The target is a DUF4164 family protein from Pseudomonadota, and the sequence used here may be just one domain of it. The binding site runs along a helical stretch, where leucines and other nonpolar residues lie among charged side chains.

Target sequence: MSKLDEAKGKVNTALSRLERMVEDRLRVETERADELAAKLTRLEQDHEQLKRVATDVEARLERAMEHIRTLLADDQQR

The binder is a 68-residue minibinder with two helices joined by a loop.

Starting sequence: SDSPRSRAVKRAIRKTLRGLRKKADGAAEVAKEAAKKAGGASLKVFQDFQREIARILRYIDDEERKLD

Computed backbone of the complex, before any changes:
Amino acid sequence: MSKLDEAKGKVNTALSRLERMVEDRLRVETERADELAAKLTRLEQDHEQLKRVATDVEARLERAMEHIRTLLADDQQR
Amino acid sequence: SDSPRSRAVKRAIRKTLRGLRKKADGAAEVAKEAAKKAGGASLKVFQDFQREIARILRYIDDEERKLD
């Protein structure tokens, strides 16, 4: 009478355990993927900031070099 | 644990830093040659400029170290 019910219960318990194992594995893998994506986004943001800094520094160097060339030209005129 | 995309971005950063270093080295050579030709007060201006270039080169070194 209850042997079929007992067998159904054991199968349901085993399926629930398997489902939990798969869900836990997916959760861990999703968290790892999210961490890697966040690191990549920050690295890309750092690159964009570096490009802005480099452009600014290059412009400042060019202005300074023009100033030096002017000072040298004035000195040579004397 | 770098992904292919992460390695590509790091290579792009290294290329940007190399370009900036080339510009800074060129400026240092101009300042060095100017200092040989300058008299008096102009020498201090060129020496101050050389110090600023040294700060830029240290910044580049620090940023490259972060990629390793």
């Amino acid at each position: 009478m209850s042997k079929l019910d007992e067998a159904k219960g054991k199968v349901n318990t085993a399926l629930s355990r398997l489902e939990r194992m798969v869900e836990d594995r997916l959760r861990v893998e999703t968290e790892r993927a999210d961490e890697l994506a966040a690191k990549l986004t920050r690295l890309e943001q750092d690159h964009e900031q570096l490009k802005r800094v480099a452009t600014d520094v290059e412009a400042r160097l060019e202005r300074a070099m023009e100033h030096i060339r002017t000072l040298l030209a004035d000195d040579q005129q004397r | 644990s770098d992904s292919p995309r992460s390695r590509a971005v790091k290579r792009a950063i290294r290329k940007t830093l190399r370009g900036l270093r080339k510009k800074a080295d060129g400026a240092a050579e101009v300042a060095k040659e100017a200092a040989k030709k300058a008299g008096g007060a102009s020498l201090k201006v060129f020496q101050d400029f050389q110090r600023e270039i040294a700060r830029i080169l240290r910044y580049i070194d620090d940023e490259e170290r972060k990629l390793d």

All the structures and binding effects described here are computed, and none has been measured. Each round edits the parent sequence, meaning the best design so far, and is compared with it.

What happens when binder leucine 20 is changed to arginine?

Prediction: Binding is predicted to be much weaker. Leu20, on the first helix, rests against target Ala54 and Val57, while the arginine variant has no reliable bound arrangement. A long, charged side chain probably fits this nonpolar patch poorly.

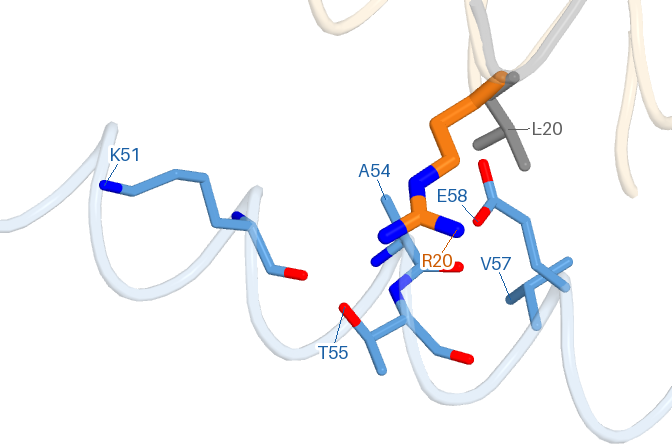
Leucine 20 to arginine, overlaid on the parent's pose near target Ala54 and Val57, with the old side chain gray, the new one orange and target residues blue. In every panel, a dashed line is a polar contact in that particular model; the text goes by what most predictions agree on, which may be fewer bonds.

How does phenylalanine 49 to tryptophan fare on the binder's second helix?

Prediction: Predicted binding is about the same, so the parent sequence stays. Phe49 lies against target Leu61, Ala64 and Ile68. Of these, tryptophan keeps only Ala64, but it adds a hydrogen bond to target His67. Elsewhere, binder Val45 meets target Leu71 and binder Glu52 forms a salt bridge with target Arg60. The gains and losses may cancel.

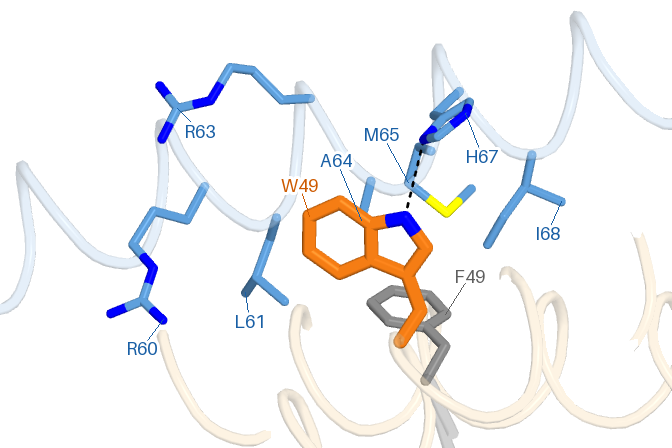
Phenylalanine 49 to tryptophan, with target Leu61, Ala64, His67 and Ile68.

What about lysine 10 to isoleucine together with leucine 20 to alanine?

Prediction: The pair is predicted to impair binding greatly. In the parent sequence, Lys10 contacts target Leu43 and Leu20 covers target Ala54 and Val57. The variant cannot be placed with confidence. Alanine may be too short to cover that patch, though either edit could be responsible.

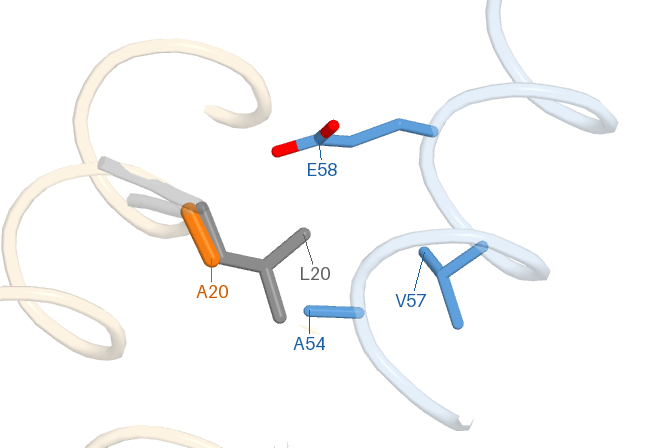
Leucine 20 to alanine, overlaid on the parent's pose beside target Ala54, Val57 and Glu58.

What comes of pairing leucine 20 to isoleucine with alanine 34 to tyrosine?

Prediction: Predicted binding is far weaker, and no dependable complex emerges. Isoleucine branches closer to the backbone than leucine, which could alter the fit against target Ala54 and Val57. Tyrosine adds a large ring where Ala34 sits against target Leu72. Their effects cannot be separated here.

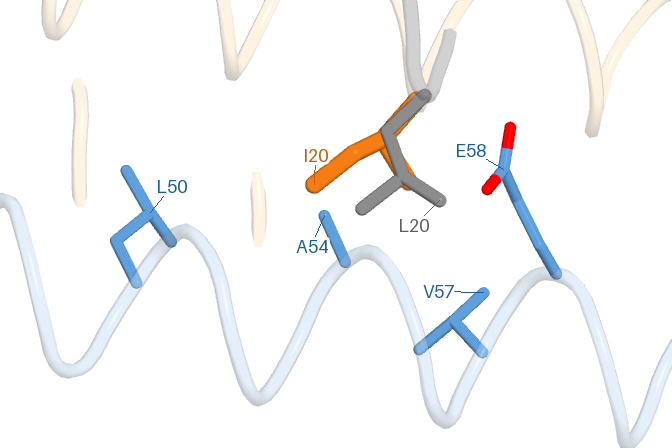
Leucine 20 to isoleucine, with target Leu50, Ala54 and Val57.

How does the binder respond to tyrosine 59 to glutamine?

Prediction: This edit is predicted to impair binding severely. Tyr59, late in the second helix, leans on target Leu50, and the variant's placement is uncertain. The aromatic ring likely gives that leucine a broad surface that a flexible, polar glutamine cannot supply.

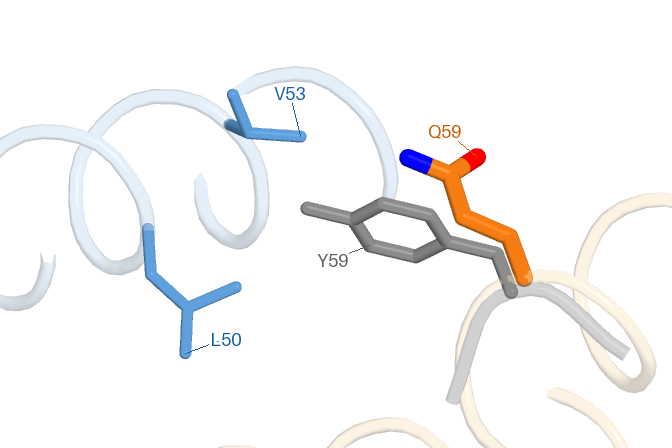
Tyrosine 59 to glutamine, with target Leu50 and Val53.

What does lysine 23 to tryptophan do on the first helix?

Prediction: It leaves predicted binding much weaker. Binder Lys23 lies along target Glu58 and forms a salt bridge with target Glu62. The variant yields no trustworthy contacts, but a bulky, neutral ring plausibly suits these acidic neighbors less well than a flexible, positive side chain.

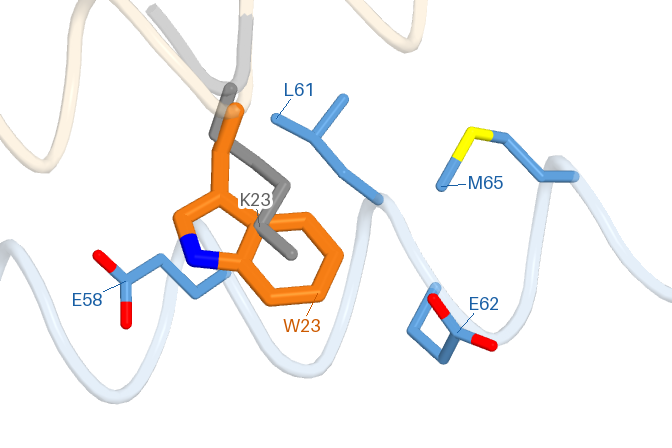
Lysine 23 to tryptophan, with target Glu58, Leu61, Glu62 and Met65.

And alanine 34 to methionine?

Prediction: Binding is predicted to be far weaker. Binder Ala34 meets target Leu72 near the end of the first helix, and with methionine there is no clear bound position. Space may be tight here, which would also fit the earlier pair containing tyrosine.

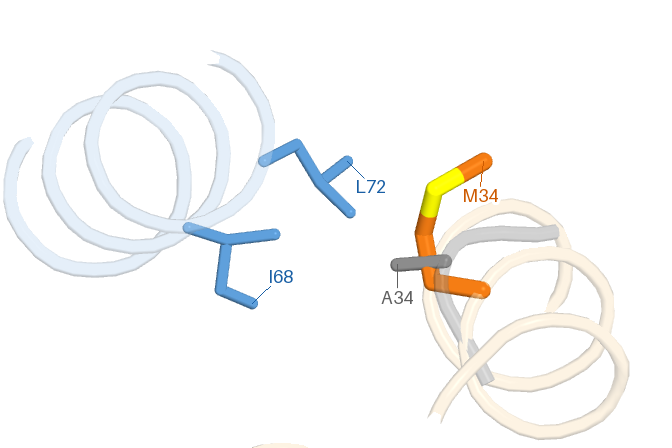
Alanine 34 to methionine, with target Ile68 and Leu72.

What follows from serine 42 to methionine plus isoleucine 53 to alanine?

Prediction: Together they are predicted to impair binding heavily, leaving the complex uncertain. On the binder's second helix, Ser42 only grazes target Asp75 and Ile53 hardly reaches target Leu61. Such light contacts do not explain so large a loss.

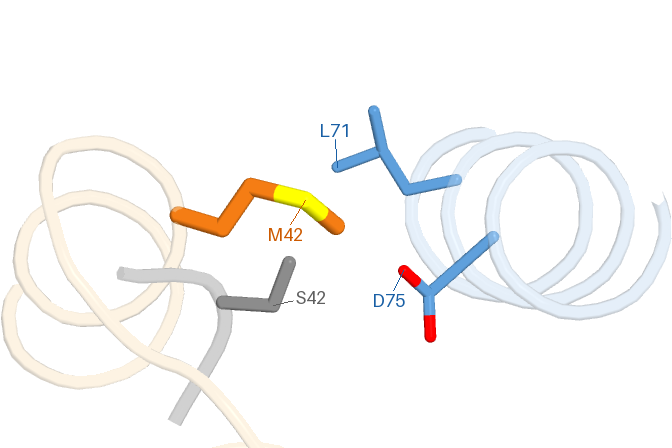
Serine 42 to methionine, with target Leu71 and Asp75.

Where does isoleucine 13 to leucine leave the design?

Prediction: Predicted binding is much weaker. Binder Ile13 nestles among target Leu43, His47 and Leu50, whereas the leucine variant finds no convincing placement. The two side chains share a size and a nonpolar character, so the position of the branch seems to matter.

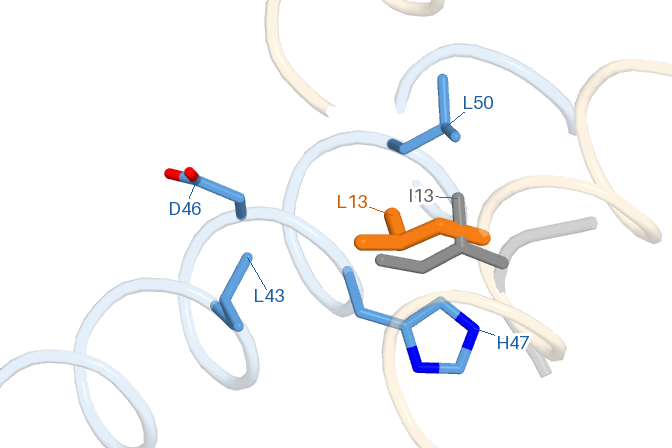
Isoleucine 13 to leucine, with target Leu43, His47 and Leu50.

What if a round combines arginine 5 to valine and lysine 37 to glutamate?

Prediction: The combination is predicted to impair binding. At opposite ends of the first helix, Arg5 contacts target Leu40 and forms a salt bridge with target Glu44, while Lys37 brushes target Leu72. Both edits change charge, and without a reliable model of the new complex, neither can be singled out.

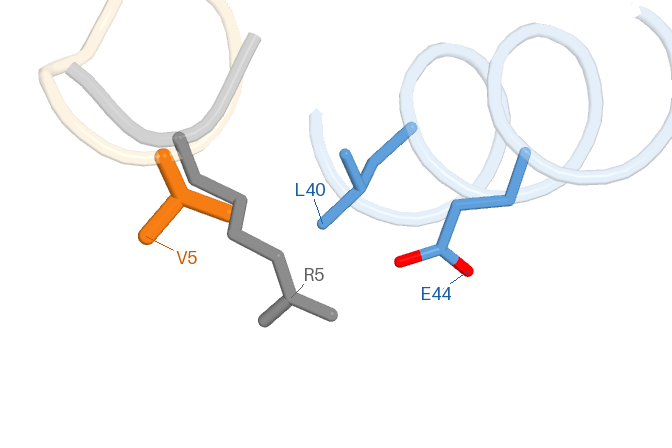
Arginine 5 to valine, with target Leu40 and Glu44.

How does isoleucine 53 to histidine compare with the parent sequence?

Prediction: Its predicted binding is weaker, and its position on the target is unresolved. The marginal contact between binder Ile53 and target Leu61 explains little. Isoleucine may help hold the binder's own helices together, an idea consistent with the earlier pair that put alanine here.

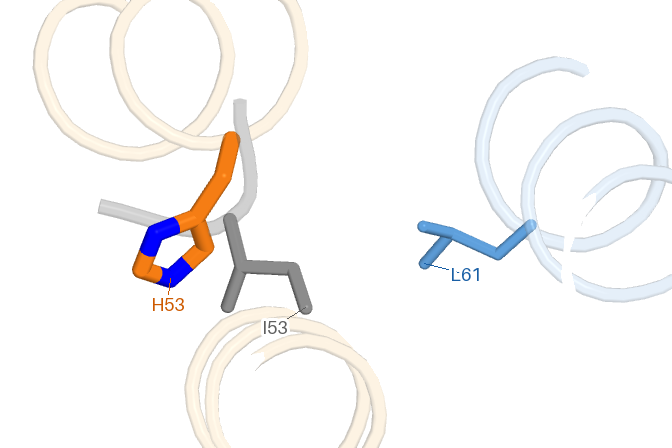
Isoleucine 53 to histidine, with target Leu61.

What is the effect of threonine 16 to glutamine with alanine 24 to leucine?

Prediction: Far weaker binding is predicted. Binder Thr16 sits against target Leu50, and binder Ala24 just reaches target Leu61. Both edits enlarge side chains on the first helix, so crowding is possible, but there is no dependable structure to confirm it.

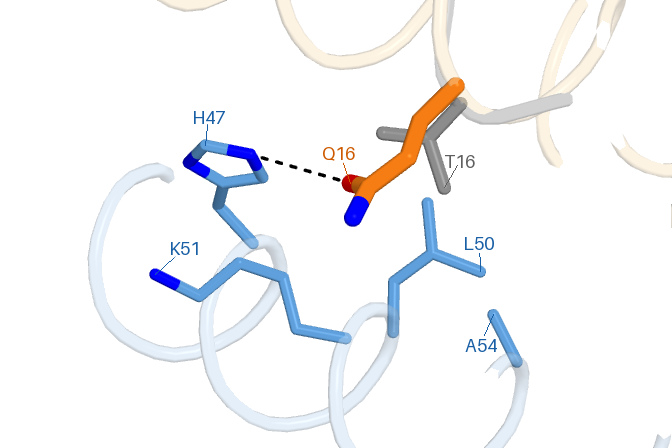
Threonine 16 to glutamine, with target His47, Leu50, Lys51 and Ala54.

What about arginine 5 to glutamate?

Prediction: This edit is predicted to improve binding, and it enters the parent sequence. Binder Glu5 keeps the contact with target Leu40 but loses the salt bridge to target Glu44, so the contacts do not account for the gain. A negative charge may stabilize the start of this helix, which is rich in arginine and lysine. Valine would not have offered that benefit.

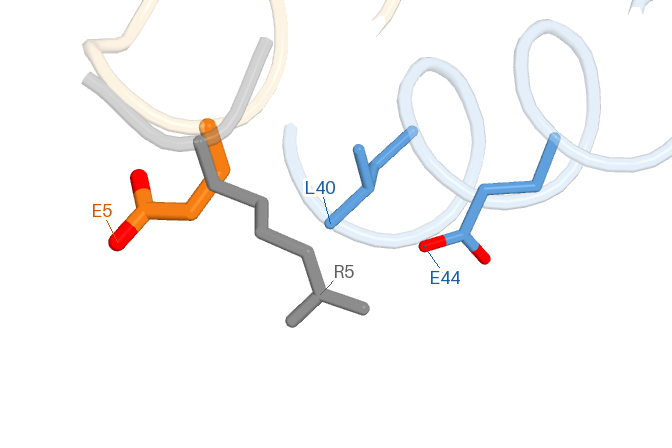
Arginine 5 to glutamate, with target Leu40 and Glu44.

How does serine 42 to asparagine fare?

Prediction: Predicted binding is essentially unchanged, and serine stays. Binder Ser42 skims target Asp75, while asparagine lightly touches both Asp75 and Leu71 of the target. Either small polar residue appears acceptable at this edge of the interface.

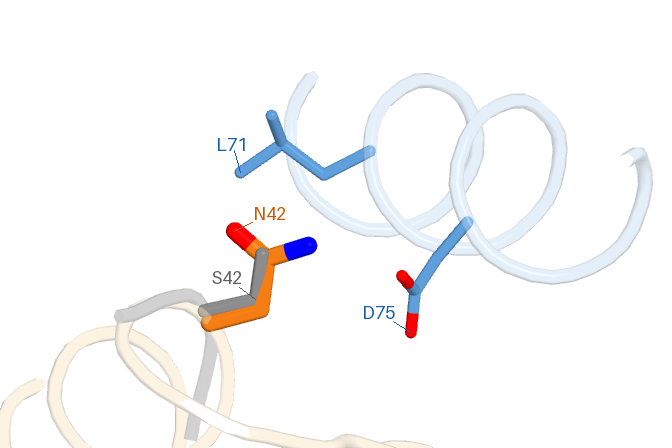
Serine 42 to asparagine, with target Leu71 and Asp75.

What does alanine 38 to threonine do in the binder's loop?

Prediction: It makes little difference to predicted binding and is not kept. Neither side chain holds a lasting contact with the target. Binder Lys23 picks up a contact with target Leu61, with no evident benefit.

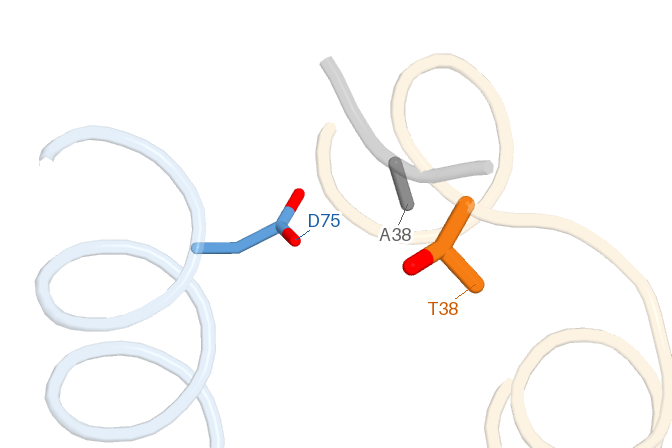
Alanine 38 to threonine, with target Asp75.

What happens with alanine 27 to glutamate on the first helix?

Prediction: The edit is predicted to impair binding sharply. Binder Ala27 tucks against target Met65, and the glutamate variant cannot be positioned reliably. A larger, charged group is probably hard to accommodate against this nonpolar surface.

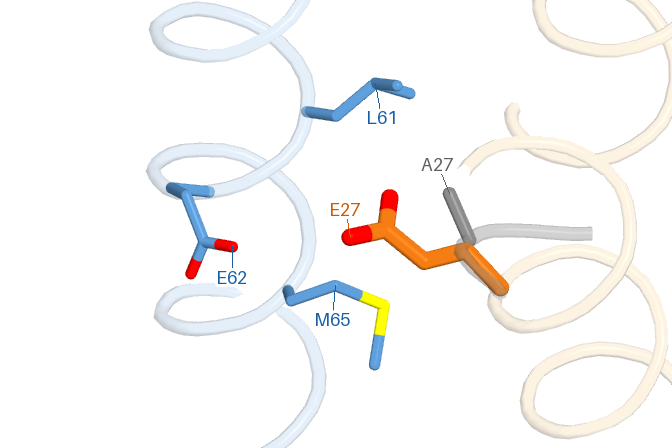
Alanine 27 to glutamate, with target Leu61, Glu62 and Met65.

And serine 6 to valine, near the start of that helix?

Prediction: Predicted binding is stronger, so Val6 joins Glu5 in the parent sequence. Serine only grazes target Leu40 and Leu43, whereas valine settles against target Lys39 and Leu40. Binder Asp2 also gains a salt bridge to target Lys39, although binder Lys10 loses its contact with target Leu43. Valine's methyl groups likely suit the leucine and the lysine's hydrocarbon stem better than a hydroxyl does.

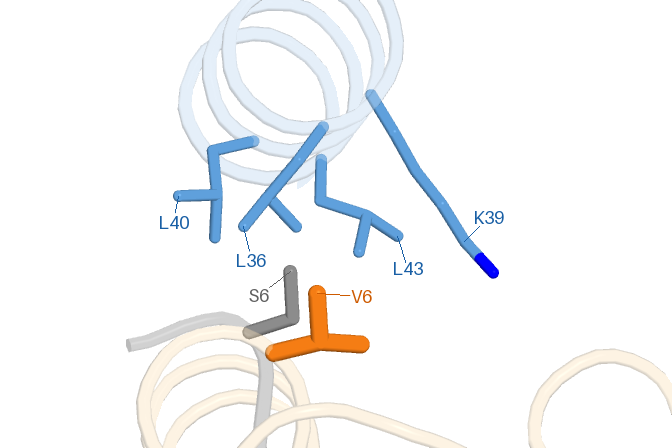
Serine 6 to valine, with target Leu36, Lys39, Leu40 and Leu43.

What comes of valine 30 to phenylalanine alongside phenylalanine 46 to valine?

Prediction: The pair is predicted to improve binding, and both edits are carried forward. On the first helix, Phe30 keeps valine's contacts with target Met65 and Ile68 and extends to target Arg69. On the second, Val46 still meets target Ile68.

The neighbors adjust too. Binder Ser42 gains a hydrogen bond to target Asp75, and binder Val45 and Phe49 reach target Leu71 and Met65, respectively. Binder Leu20 loses its packing and backbone hydrogen bond with target Glu58, and binder Ala27 parts from target Met65. Moving the large ring between helices may give a better fit around target Ile68, but neither edit can be credited alone.

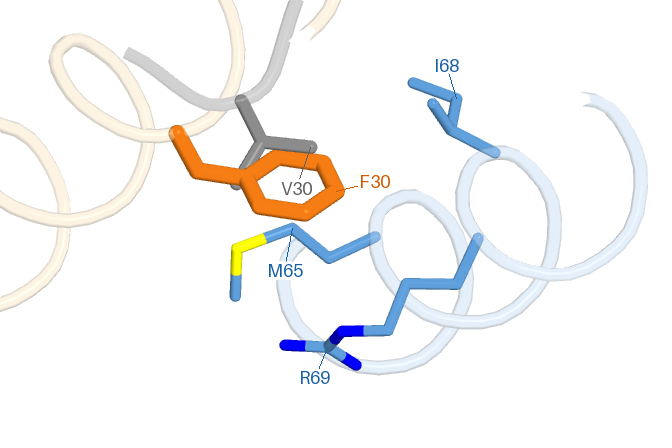
Valine 30 to phenylalanine, with target Met65, Ile68 and Arg69.

How does the binder respond to glycine 39 to histidine?

Prediction: Predicted binding stays about level, and the parent sequence is retained. Either residue makes only glancing contact with target Asp75, suggesting that the added ring has little to engage from this loop position.

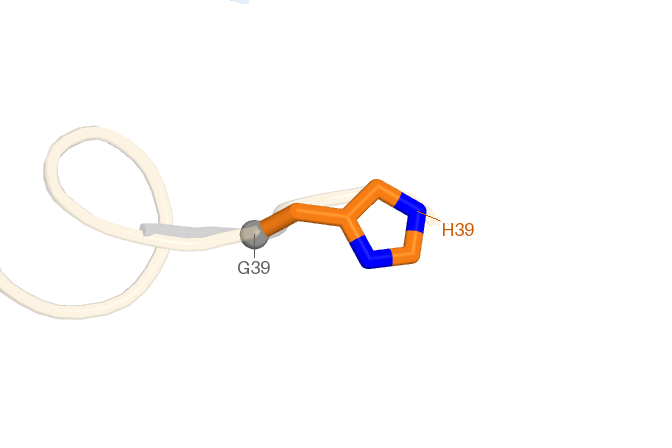
Glycine 39 to histidine, with no target residue near enough to be drawn.

The best design of the series carries arginine 5 to glutamate, serine 6 to valine, valine 30 to phenylalanine and phenylalanine 46 to valine. Its predicted binding is far stronger than that of the starting sequence, and its interface is modelled with confidence.

Final sequence: SDSPEVRAVKRAIRKTLRGLRKKADGAAEFAKEAAKKAGGASLKVVQDFQREIARILRYIDDEERKLD

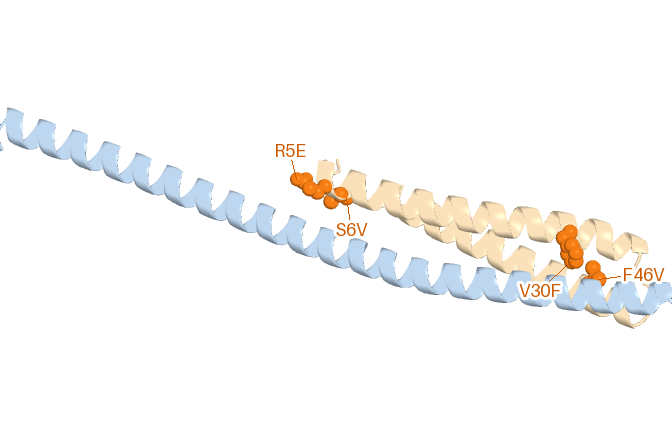
The whole final complex, with the target pale blue, the binder pale orange and side chains that differ from the start as orange spheres.

For this target, the predictions favor a long, closely fitted nonpolar face spread over both binder helices. On the first, Val9 meets target Leu43 and Glu44, Ile13 meets target His47, Leu17 meets target Leu50, and Leu20 covers target Ala54 and Val57. On the second, Tyr59 lies on target Leu50 and Val53, Ile56 on target Val57 and Leu61, and Phe49 among target Leu61, Ala64, Met65 and Ile68. Single edits support isoleucine at 13 and tyrosine at 59, while 49 accepts either phenylalanine or tryptophan. The case for Val9, Leu17 and Ile56 rests on modelled contacts alone.

Toward the ends of that face, the predictions favor glutamate at binder position 5, valine at 6, and phenylalanine at 30 paired with valine at 46. Polar residues complete the modelled interface, with binder Asp2, Thr16, Lys23 and Ser42 meeting target Lys39, His47, Glu58 and Asp75, respectively.

The predictions argue against arginine at binder position 20 and glutamate at 27, where charge would face nonpolar patches. They also disfavor tryptophan at 23, added bulk at 34 and histidine at 53, and the edits tried in the loop offer no gain. Even a change in branching, as at position 13, can carry a large predicted cost, so a side chain's shape deserves as much attention as its chemistry.